# Mutating an antibody Fv against a rhodanese domain-containing protein

The starting design is an antibody Fv that sits on the strands and adjoining loops of a rhodanese domain-containing protein from the Bacteroidota/Chlorobiota group. All structures and outcomes are computed, by predicting and comparing interfaces, and none is measured.

Target: MVASQVVQKLEEEGFKVKISDGGIIAYLHHRTPSRAEIVDAVPELKKCPMGRVEEGVLVEFEDNRFLP

Starting design: VH: QVQLVESGGGVVRPGRSLRLSCAASGFTFSKYNMNWVRQAPGKGLEWVAYISYDGSEKYYRDSVKGRFTISRDDSKNTLYLQMNSLRTEDTAVYYCARSRTPGGSPSFSNNQMGVWGLGTTVTVSS VL: DIVMTQSPLSLSVTPGEPASISCRSSQSLSNDDVDPPLDWYLQKPGHSPQLLIYLDYARFSGVPDRFSGSGSGTEYTLKISRVEAEDVGVYYCMQTHTSSPTFGQGTKLEIK

Computed backbone of the complex, before any changes:
Amino acid sequence: MVASQVVQKLEEEGFKVKISDGGIIAYLHHRTPSRAEIVDAVPELKKCPMGRVEEGVLVEFEDNRFLP
Amino acid sequence: QVQLVESGGGVVRPGRSLRLSCAASGFTFSKYNMNWVRQAPGKGLEWVAYISYDGSEKYYRDSVKGRFTISRDDSKNTLYLQMNSLRTEDTAVYYCARSRTPGGSPSFSNNQMGVWGLGTTVTVSS
Amino acid sequence: DIVMTQSPLSLSVTPGEPASISCRSSQSLSNDDVDPPLDWYLQKPGHSPQLLIYLDYARFSGVPDRFSGSGSGTEYTLKISRVEAEDVGVYYCMQTHTSSPTFGQGTKLEIK
Repeated sequence: MVASQVVQKLEEEGFKVKISDGGIIAYLHHRTPSRAEIVDAVPELKKCPMGRVEEGVLVEFEDNRFLP
Repeated sequence: QVQLVESGGGVVRPGRSLRLSCAASGFTFSKYNMNWVRQAPGKGLEWVAYISYDGSEKYYRDSVKGRFTISRDDSKNTLYLQMNSLRTEDTAVYYCARSRTPGGSPSFSNNQMGVWGLGTTVTVSS
Repeated sequence: DIVMTQSPLSLSVTPGEPASISCRSSQSLSNDDVDPPLDWYLQKPGHSPQLLIYLDYARFSGVPDRFSGSGSGTEYTLKISRVEAEDVGVYYCMQTHTSSPTFGQGTKLEIK
């Protein structure tokens, strides 16, 4: 699965997504999503580190497997 | 190669001032948050100050507020720590440290320090 | 400020044996919804600190997989599955839950 497919699946589930170095930032209109919600939407992200950042949740791609 | 080199340390009497510099190379300095961390002789690590990548946020440990000022000059790829009214408890090796990832605030979990300098020694004694 | 308390403060390990270092915070670092902002650093003798683990369990670039982190709430653990001579030094946990990051007091790891 590549980064564009990850972005598409998250957007289909109602997340907003921003590309970041080494991953993506997932966010919602009125709140910060949880790790669990992100993994439920895209189970392939289960092992990715997820940290809170100013804009939302930074999901870091393990070993660049989702990056071009 | 990513590198941070501190300078400006020395021996001074209490109440005096020093300015530390940290020269950055091998990365886009203006994208990264920067920190100062110190270590007193034989003691552990102590975070001192933070400046965001755009300079809009600055945070200090309580014991240095009002005495120390962190700043950056992106045109020179240099981080600074102005240390005024120095006290004996400020004696330490001072490290410059870059955030692991670009951007963000220190109250968010993206402010891990992934690149460290070699340190510069500050001794404040009578 | 959040106080970070490490235990043990010193340990001596036979090469090839496991090691475990604990870090307790005075407040919960679990923000419920993401990975805890608890990091581990190593300072080898005569060197600057280096990042090992971030966000509780994530290994920084170049860190061997014998290092692992786990924990939640107020209790966090760094484990080394098989200690090597190059692992000697002082280990620090650090929180970035607040705008005033704090380190633990350090744990010195030595080889027997």

Binder residues carry H: (heavy chain) or L: (light chain), and target residues have no prefix. Numbering is sequential along each chain.

In CDR-L1, L:D33 and L:D35 pair their backbones with R35 and M50 respectively, L:D35 forms a salt bridge with R35, and L:V34 rests against V57. CDR-L2 meets C48, P49 and G51, while CDR-H3 lies along R52, V53 and E54. Both chains reach E60, through a salt bridge from H:R100 and a hydrogen bond from framework residue L:Y54.

## 1. H:E57R + H:G104D

Once this variant is considered, binding is expected to increase relative to the starting design. Neither original residue has a stable target contact. H:R57 in CDR-H2 now forms a salt bridge with E54, and H:D104 in CDR-H3 hydrogen-bonds to S20. These gains plausibly outweigh losses elsewhere, including the hydrogen bond from L:Y57 to C48, although neither mutation can be credited alone. Both are carried forward as the running best.

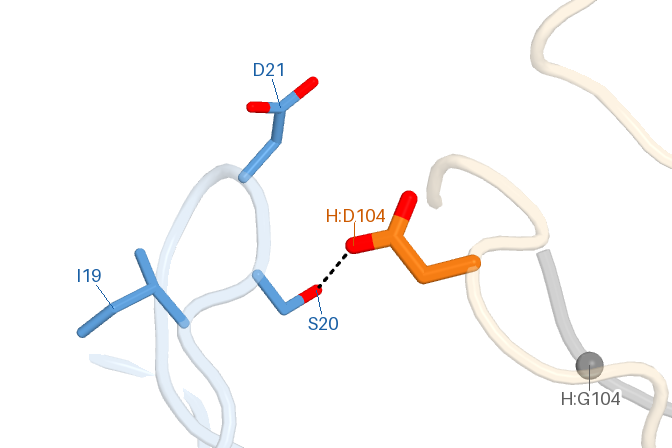
H:G104D with the old binder laid onto the new pose, showing the old residue in gray, the new in orange, and target I19, S20 and D21 in blue. These views use one predicted model apiece and draw its polar contacts as dashes; a bond that most other predictions lack is treated as absent in the text.

## 2. L:D33N + L:Y57F

With these mutations in place, predicted binding falls. L:N33 keeps the backbone hydrogen bond to R35 but loses contact with S34. In CDR-L2, L:F57 settles against P49, which the tyrosine only grazes. The lost packing at S34, and between H:D104 and S20, may outweigh that gain. The running best stands.

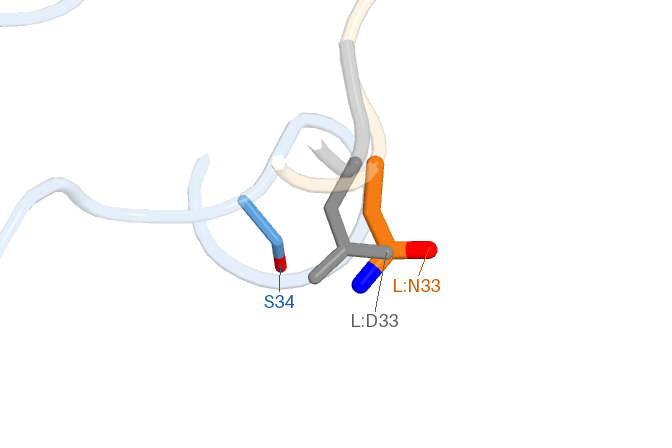
L:D33N beside target S34.

## 3. H:P102K + H:S109R

For this CDR-H3 pair, modelled binding goes up. H:K102 touches D21 as the proline does. Where serine only brushes R52, H:R109 lies against R52 and V53 and forms a salt bridge with E54. Its reach and charge may compensate for the nearby positive R52, although the two mutations are not separated. H:D104 also shifts its packing from S20 to I25. Both mutations join the running best.

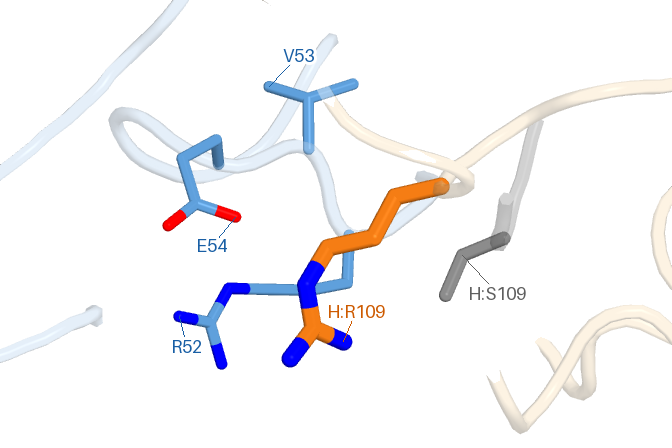
H:S109R with target R52, V53 and E54.

## 4. H:P106E + L:Y57W

The prediction for this pair is strongly impaired binding. H:E106 skims V53, where proline has no lasting contact, and L:W57 sits more closely on C48 and P49 than tyrosine does. However, H:D104 loses I25, and H:R109 loses its packing against R52 and V53. Removing the proline may unsettle CDR-H3. Neither mutation is kept.

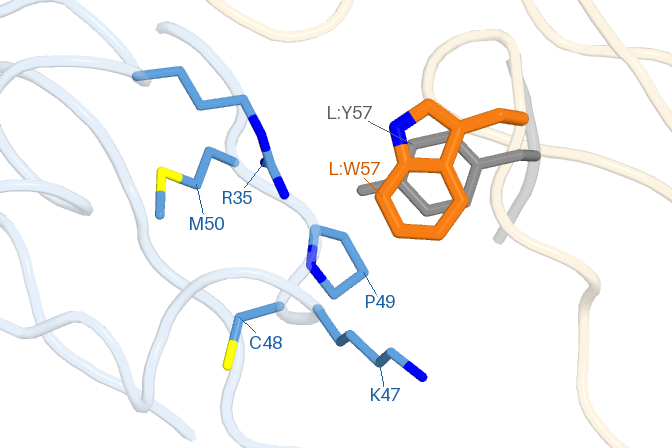
L:Y57W with target R35, K47, C48, P49 and M50.

## 5. H:N110L + L:Y57W

With these mutations, computed binding weakens. H:L110 extends the asparagine's V53 contact to G51 and L58, and L:W57 again covers C48 and P49. CDR-H3 gains polar bonds to D21, but H:D104 loses I25 and H:R109 loses V53. These mixed changes do not clearly explain the decline, and the pair is dropped.

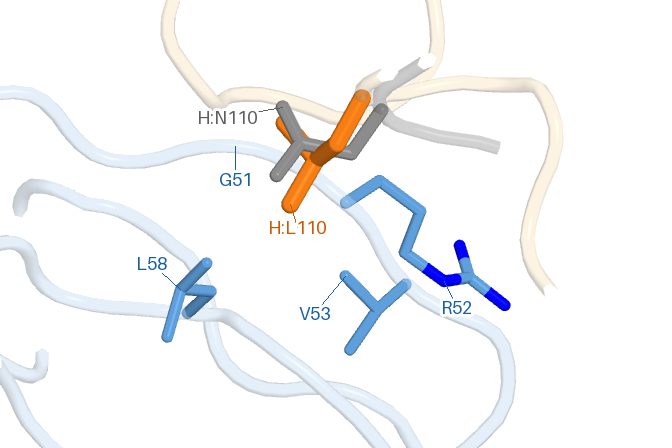
H:N110L with target G51, R52, V53 and L58.

## 6. H:N33H + H:P106E

Once these mutations are made, binding is expected to decrease sharply relative to the running best. Neither H:N33 nor H:H33, in CDR-H1, holds a target contact, and H:E106 again only skims V53. Packing is lost at I25, G51 and R52. A second large decline with H:P106E suggests that the proline supports the loop's shape. The running best is unchanged.

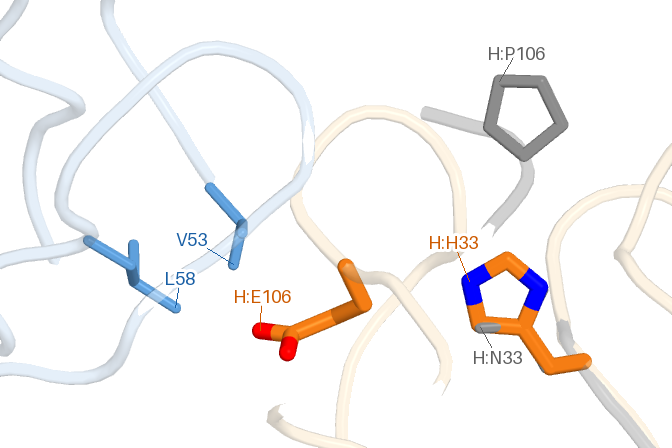
H:N33H + H:P106E with target V53 and L58, the old binder laid onto the new pose.

## 7. H:K102S + H:R109E

With this pair in place, predicted binding falls. H:S102 replaces the lysine's packing against D21 with a hydrogen bond. H:E109 loses the arginine's E54 salt bridge and V53 contact, and scarcely reaches R52. Repulsion from E54 may offset any attraction to R52. Neither mutation is retained.

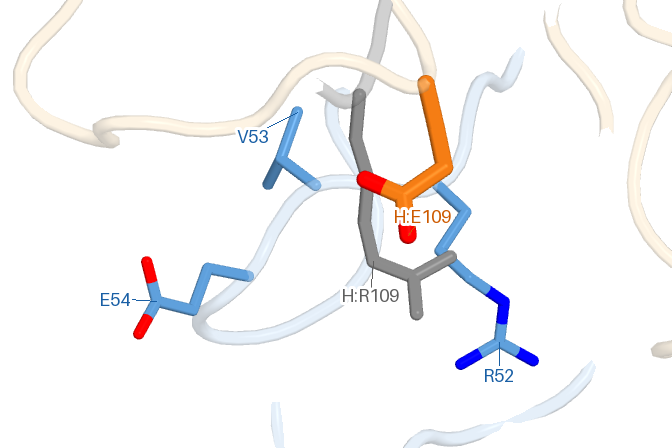
H:R109E with target R52, V53 and E54.

## 8. H:R109E + L:Y54R

For this combination, modelled binding goes down. H:E109 stays against R52 and V53 but cannot bridge to E54. L:R54 trades the tyrosine's hydrogen bond and packing at E60 for salt bridges with E60 and E62. These apparently fail to offset the losses, which include H:N110 on V53, and the pair is set aside.

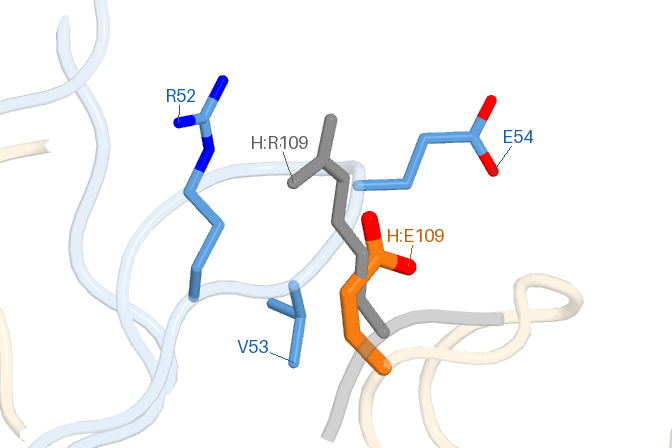
H:R109E beside target R52, V53 and E54.

## 9. L:D35E + L:Y54L

The computed result is severely impaired binding, and the variant cannot be placed reliably on the target. Glutamate keeps the charge of L:D35, but its extra length may spoil simultaneous bonding to R35 and the M50 backbone. Leucine lacks the hydroxyl that L:Y54 offers E60. Either could contribute, and both are discarded.

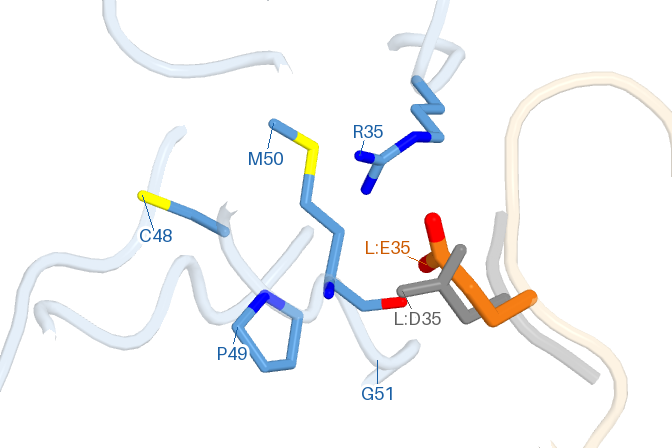
L:D35E laid onto the earlier design's pose, near target R35, P49 and M50.

## 10. H:D104F + H:R109E

With these mutations, predicted binding weakens greatly. H:F104 covers S20, I25 and L58 but lacks the backbone hydrogen bond that H:D104 makes to K18. H:E109 retains only V53, losing R52 and the E54 salt bridge. Added nonpolar contact seems a poor substitute for these polar bonds. The running best stands.

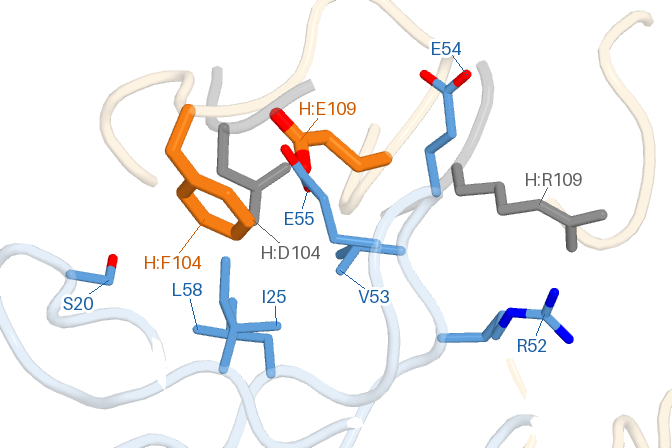
H:D104F + H:R109E with target S20, I25, R52, V53, E54 and L58.

## 11. H:R100E + L:Y57L

Once this variant is considered, binding is expected to fall far below the running best, with no dependable binding position. H:R100E turns the salt-bridge partner of E60 into a like charge. Because L:Y57 only grazes the target, the charge reversal is the likelier cause, though it is not isolated. Neither is kept.

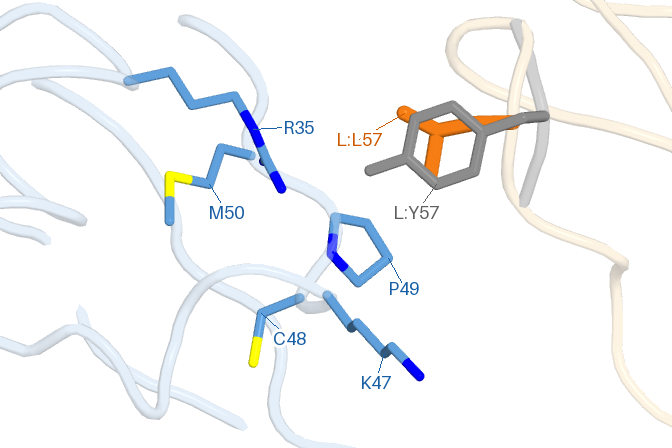
L:Y57L laid onto the earlier design's pose, near target R35, K47, C48 and P49.

## 12. L:V34G + L:L55V

With these mutations in place, modelled binding falls steeply, and the arrangement of the complex is uncertain. In the running best, L:V34 fits against G51, R52 and V57, and L:L55 against G51. Shortening both probably leaves this patch poorly covered, and glycine may also loosen CDR-L1. Both are dropped.

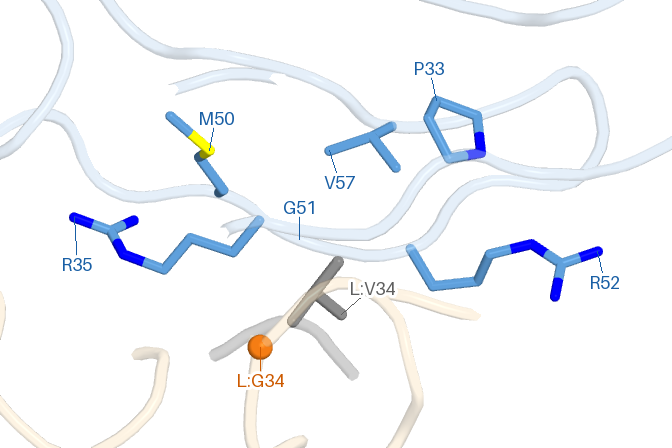
L:V34G laid onto the earlier design's pose, near target G51, R52 and V57.

## 13. L:V34Y + L:D35W

For this CDR-L1 pair, predicted binding goes down sharply, and no reliable complex emerges. Two large aromatics replace the compact valine at G51 and the aspartate that bonds to R35 and M50. Tryptophan cannot form the salt bridge, and the added bulk may obstruct backbone pairing. The running best is unchanged.

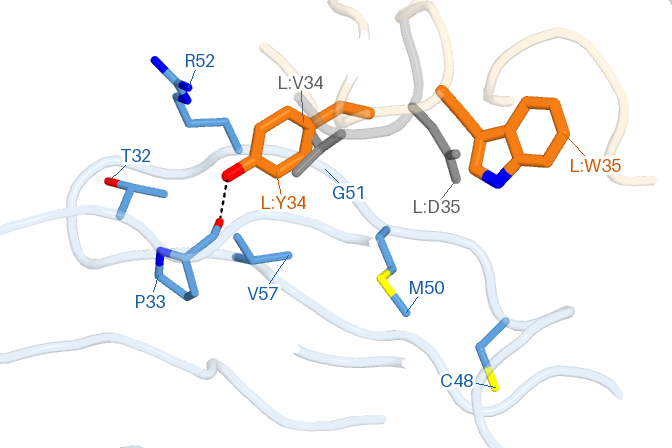
L:V34Y + L:D35W with target M50, G51, R52 and V57.

## 14. H:D104L + L:D35F

The prediction here is greatly impaired binding, with the binder's placement unresolved. H:L104 replaces an aspartate contacting K18 and I25, while L:F35 offers neither a charge for R35 nor a side-chain hydrogen bond for M50. The pose survives H:D104F in step 10, so L:D35F is the stronger suspect. Neither is retained.

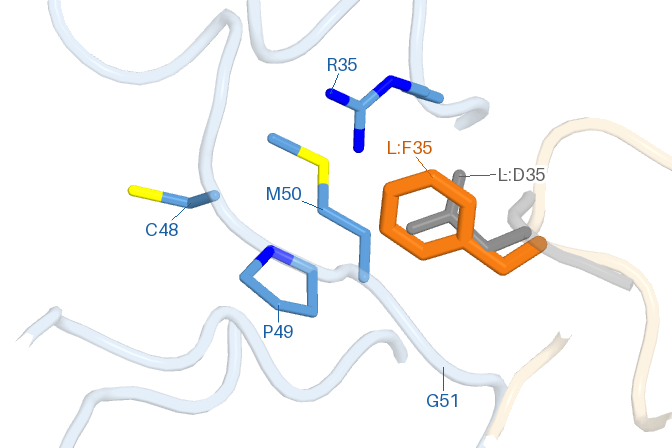
L:D35F laid onto the earlier design's pose, near target R35, P49 and M50.

## 15. L:D33P + L:Y54R

With this pair, computed binding weakens markedly, and no trustworthy pose is found. L:Y54R replaces the tyrosine at E60 but is compatible with a defined complex in step 8. Suspicion therefore falls on L:P33, whose rigid ring and missing amide hydrogen could disrupt backbone pairing with R35. Both are discarded.

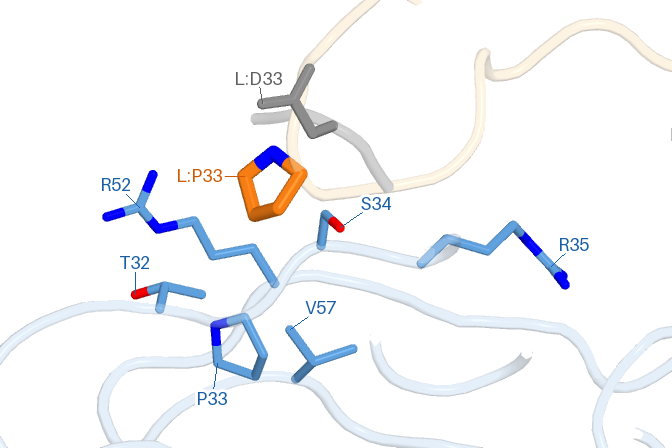
L:D33P with target P33, S34 and R35.

## 16. H:D104E + L:D35G

Once these mutations are made, binding is expected to decrease greatly, and new contacts cannot be assigned with confidence. H:E104 lengthens the acid beside I25, whereas L:G35 removes the side chain that holds R35 and M50. The result matches every other L:D35 replacement, pointing to that loss. The running best stands.

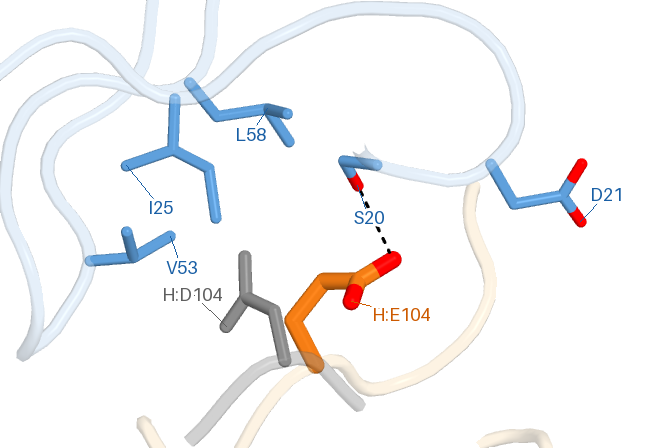
H:D104E with target S20, D21, I25, V53 and L58.

## 17. H:S105Y + H:N110I

With this pair in place, predicted binding falls. H:Y105 gives up the serine's hydrogen bond to the E54 backbone and lies against I25 and V53. H:I110 adds G51 and L58 to its V53 contact, while H:S107 leaves E54 and H:D104 leaves I25. A looser hold on E54 may outweigh the nonpolar gains. Neither is kept.

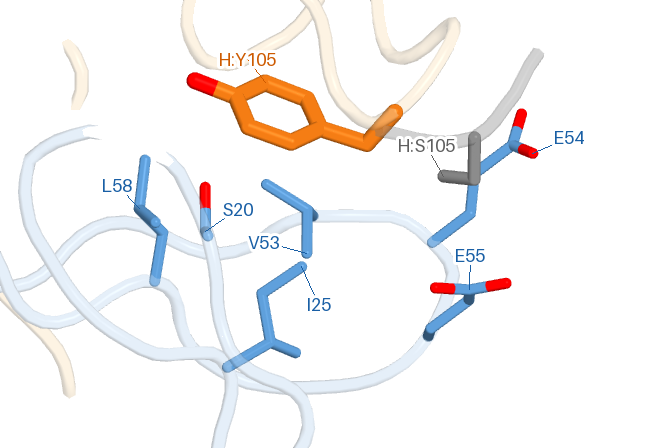
H:S105Y with target I25, V53 and E54.

## 18. H:D104I + L:Y57T

For these mutations, modelled binding goes down. H:I104 contacts S20, I25 and L58 without the backbone hydrogen bond to K18. L:T57 loses the tyrosine's light touch on the target, and L:Y54 no longer packs against E60. These losses may exceed the benefit of a new salt bridge from H:K102 to D21. The pair is dropped.

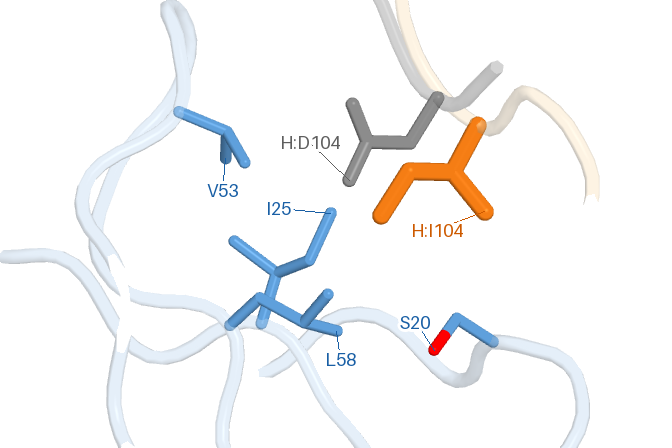
H:D104I with target S20, I25, V53 and L58.

## The resulting design and what the target favors

The best design overall comes from step 3 and carries H:E57R + H:P102K + H:G104D + H:S109R. Its predicted binding is far better than that of the start, and its interface is modelled with moderate confidence.

Final design: VH: QVQLVESGGGVVRPGRSLRLSCAASGFTFSKYNMNWVRQAPGKGLEWVAYISYDGSRKYYRDSVKGRFTISRDDSKNTLYLQMNSLRTEDTAVYYCARSRTKGDSPSFRNNQMGVWGLGTTVTVSS VL: DIVMTQSPLSLSVTPGEPASISCRSSQSLSNDDVDPPLDWYLQKPGHSPQLLIYLDYARFSGVPDRFSGSGSGTEYTLKISRVEAEDVGVYYCMQTHTSSPTFGQGTKLEIK

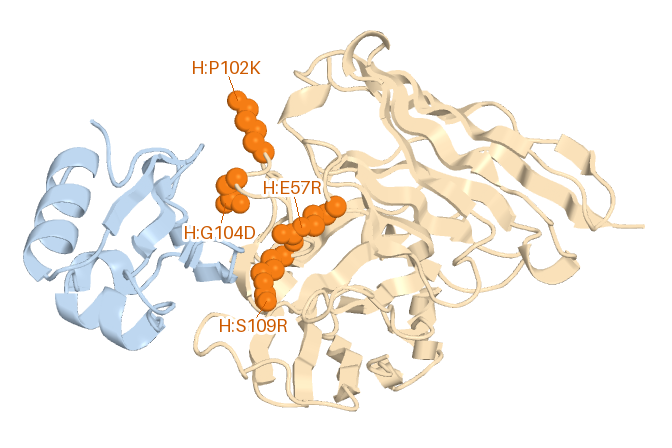
The final complex, with the target in pale blue, the binder in pale orange and side chains that differ from the start as orange spheres.

The predictions favor a preserved light-chain interface and a polar CDR-H3, although paired mutations make each residue's role an inference. In the light chain, they favor aspartate at L:35 for R35 and M50, a residue at L:33 that allows backbone pairing with R35, and the aliphatic L:V34 and L:L55 over G51. E60 appears best served by the positive H:R100 together with the hydrogen-bonding L:Y54.

In CDR-H3, they favor arginine at H:109 and serine at H:105 for E54, aspartate at H:104 near K18 and I25, and proline at H:106. The contributions of H:K102 and H:R57 are less clear, and the latter has no steady contact in the final complex.

The predictions argue against acids at H:100, H:106 or H:109, proline at L:33, shrinking or enlarging L:V34, and replacing L:D35. No variant with a larger hydrophobic residue at H:104, H:105, H:110 or L:57 improves predicted binding, even where that residue touches more of the target.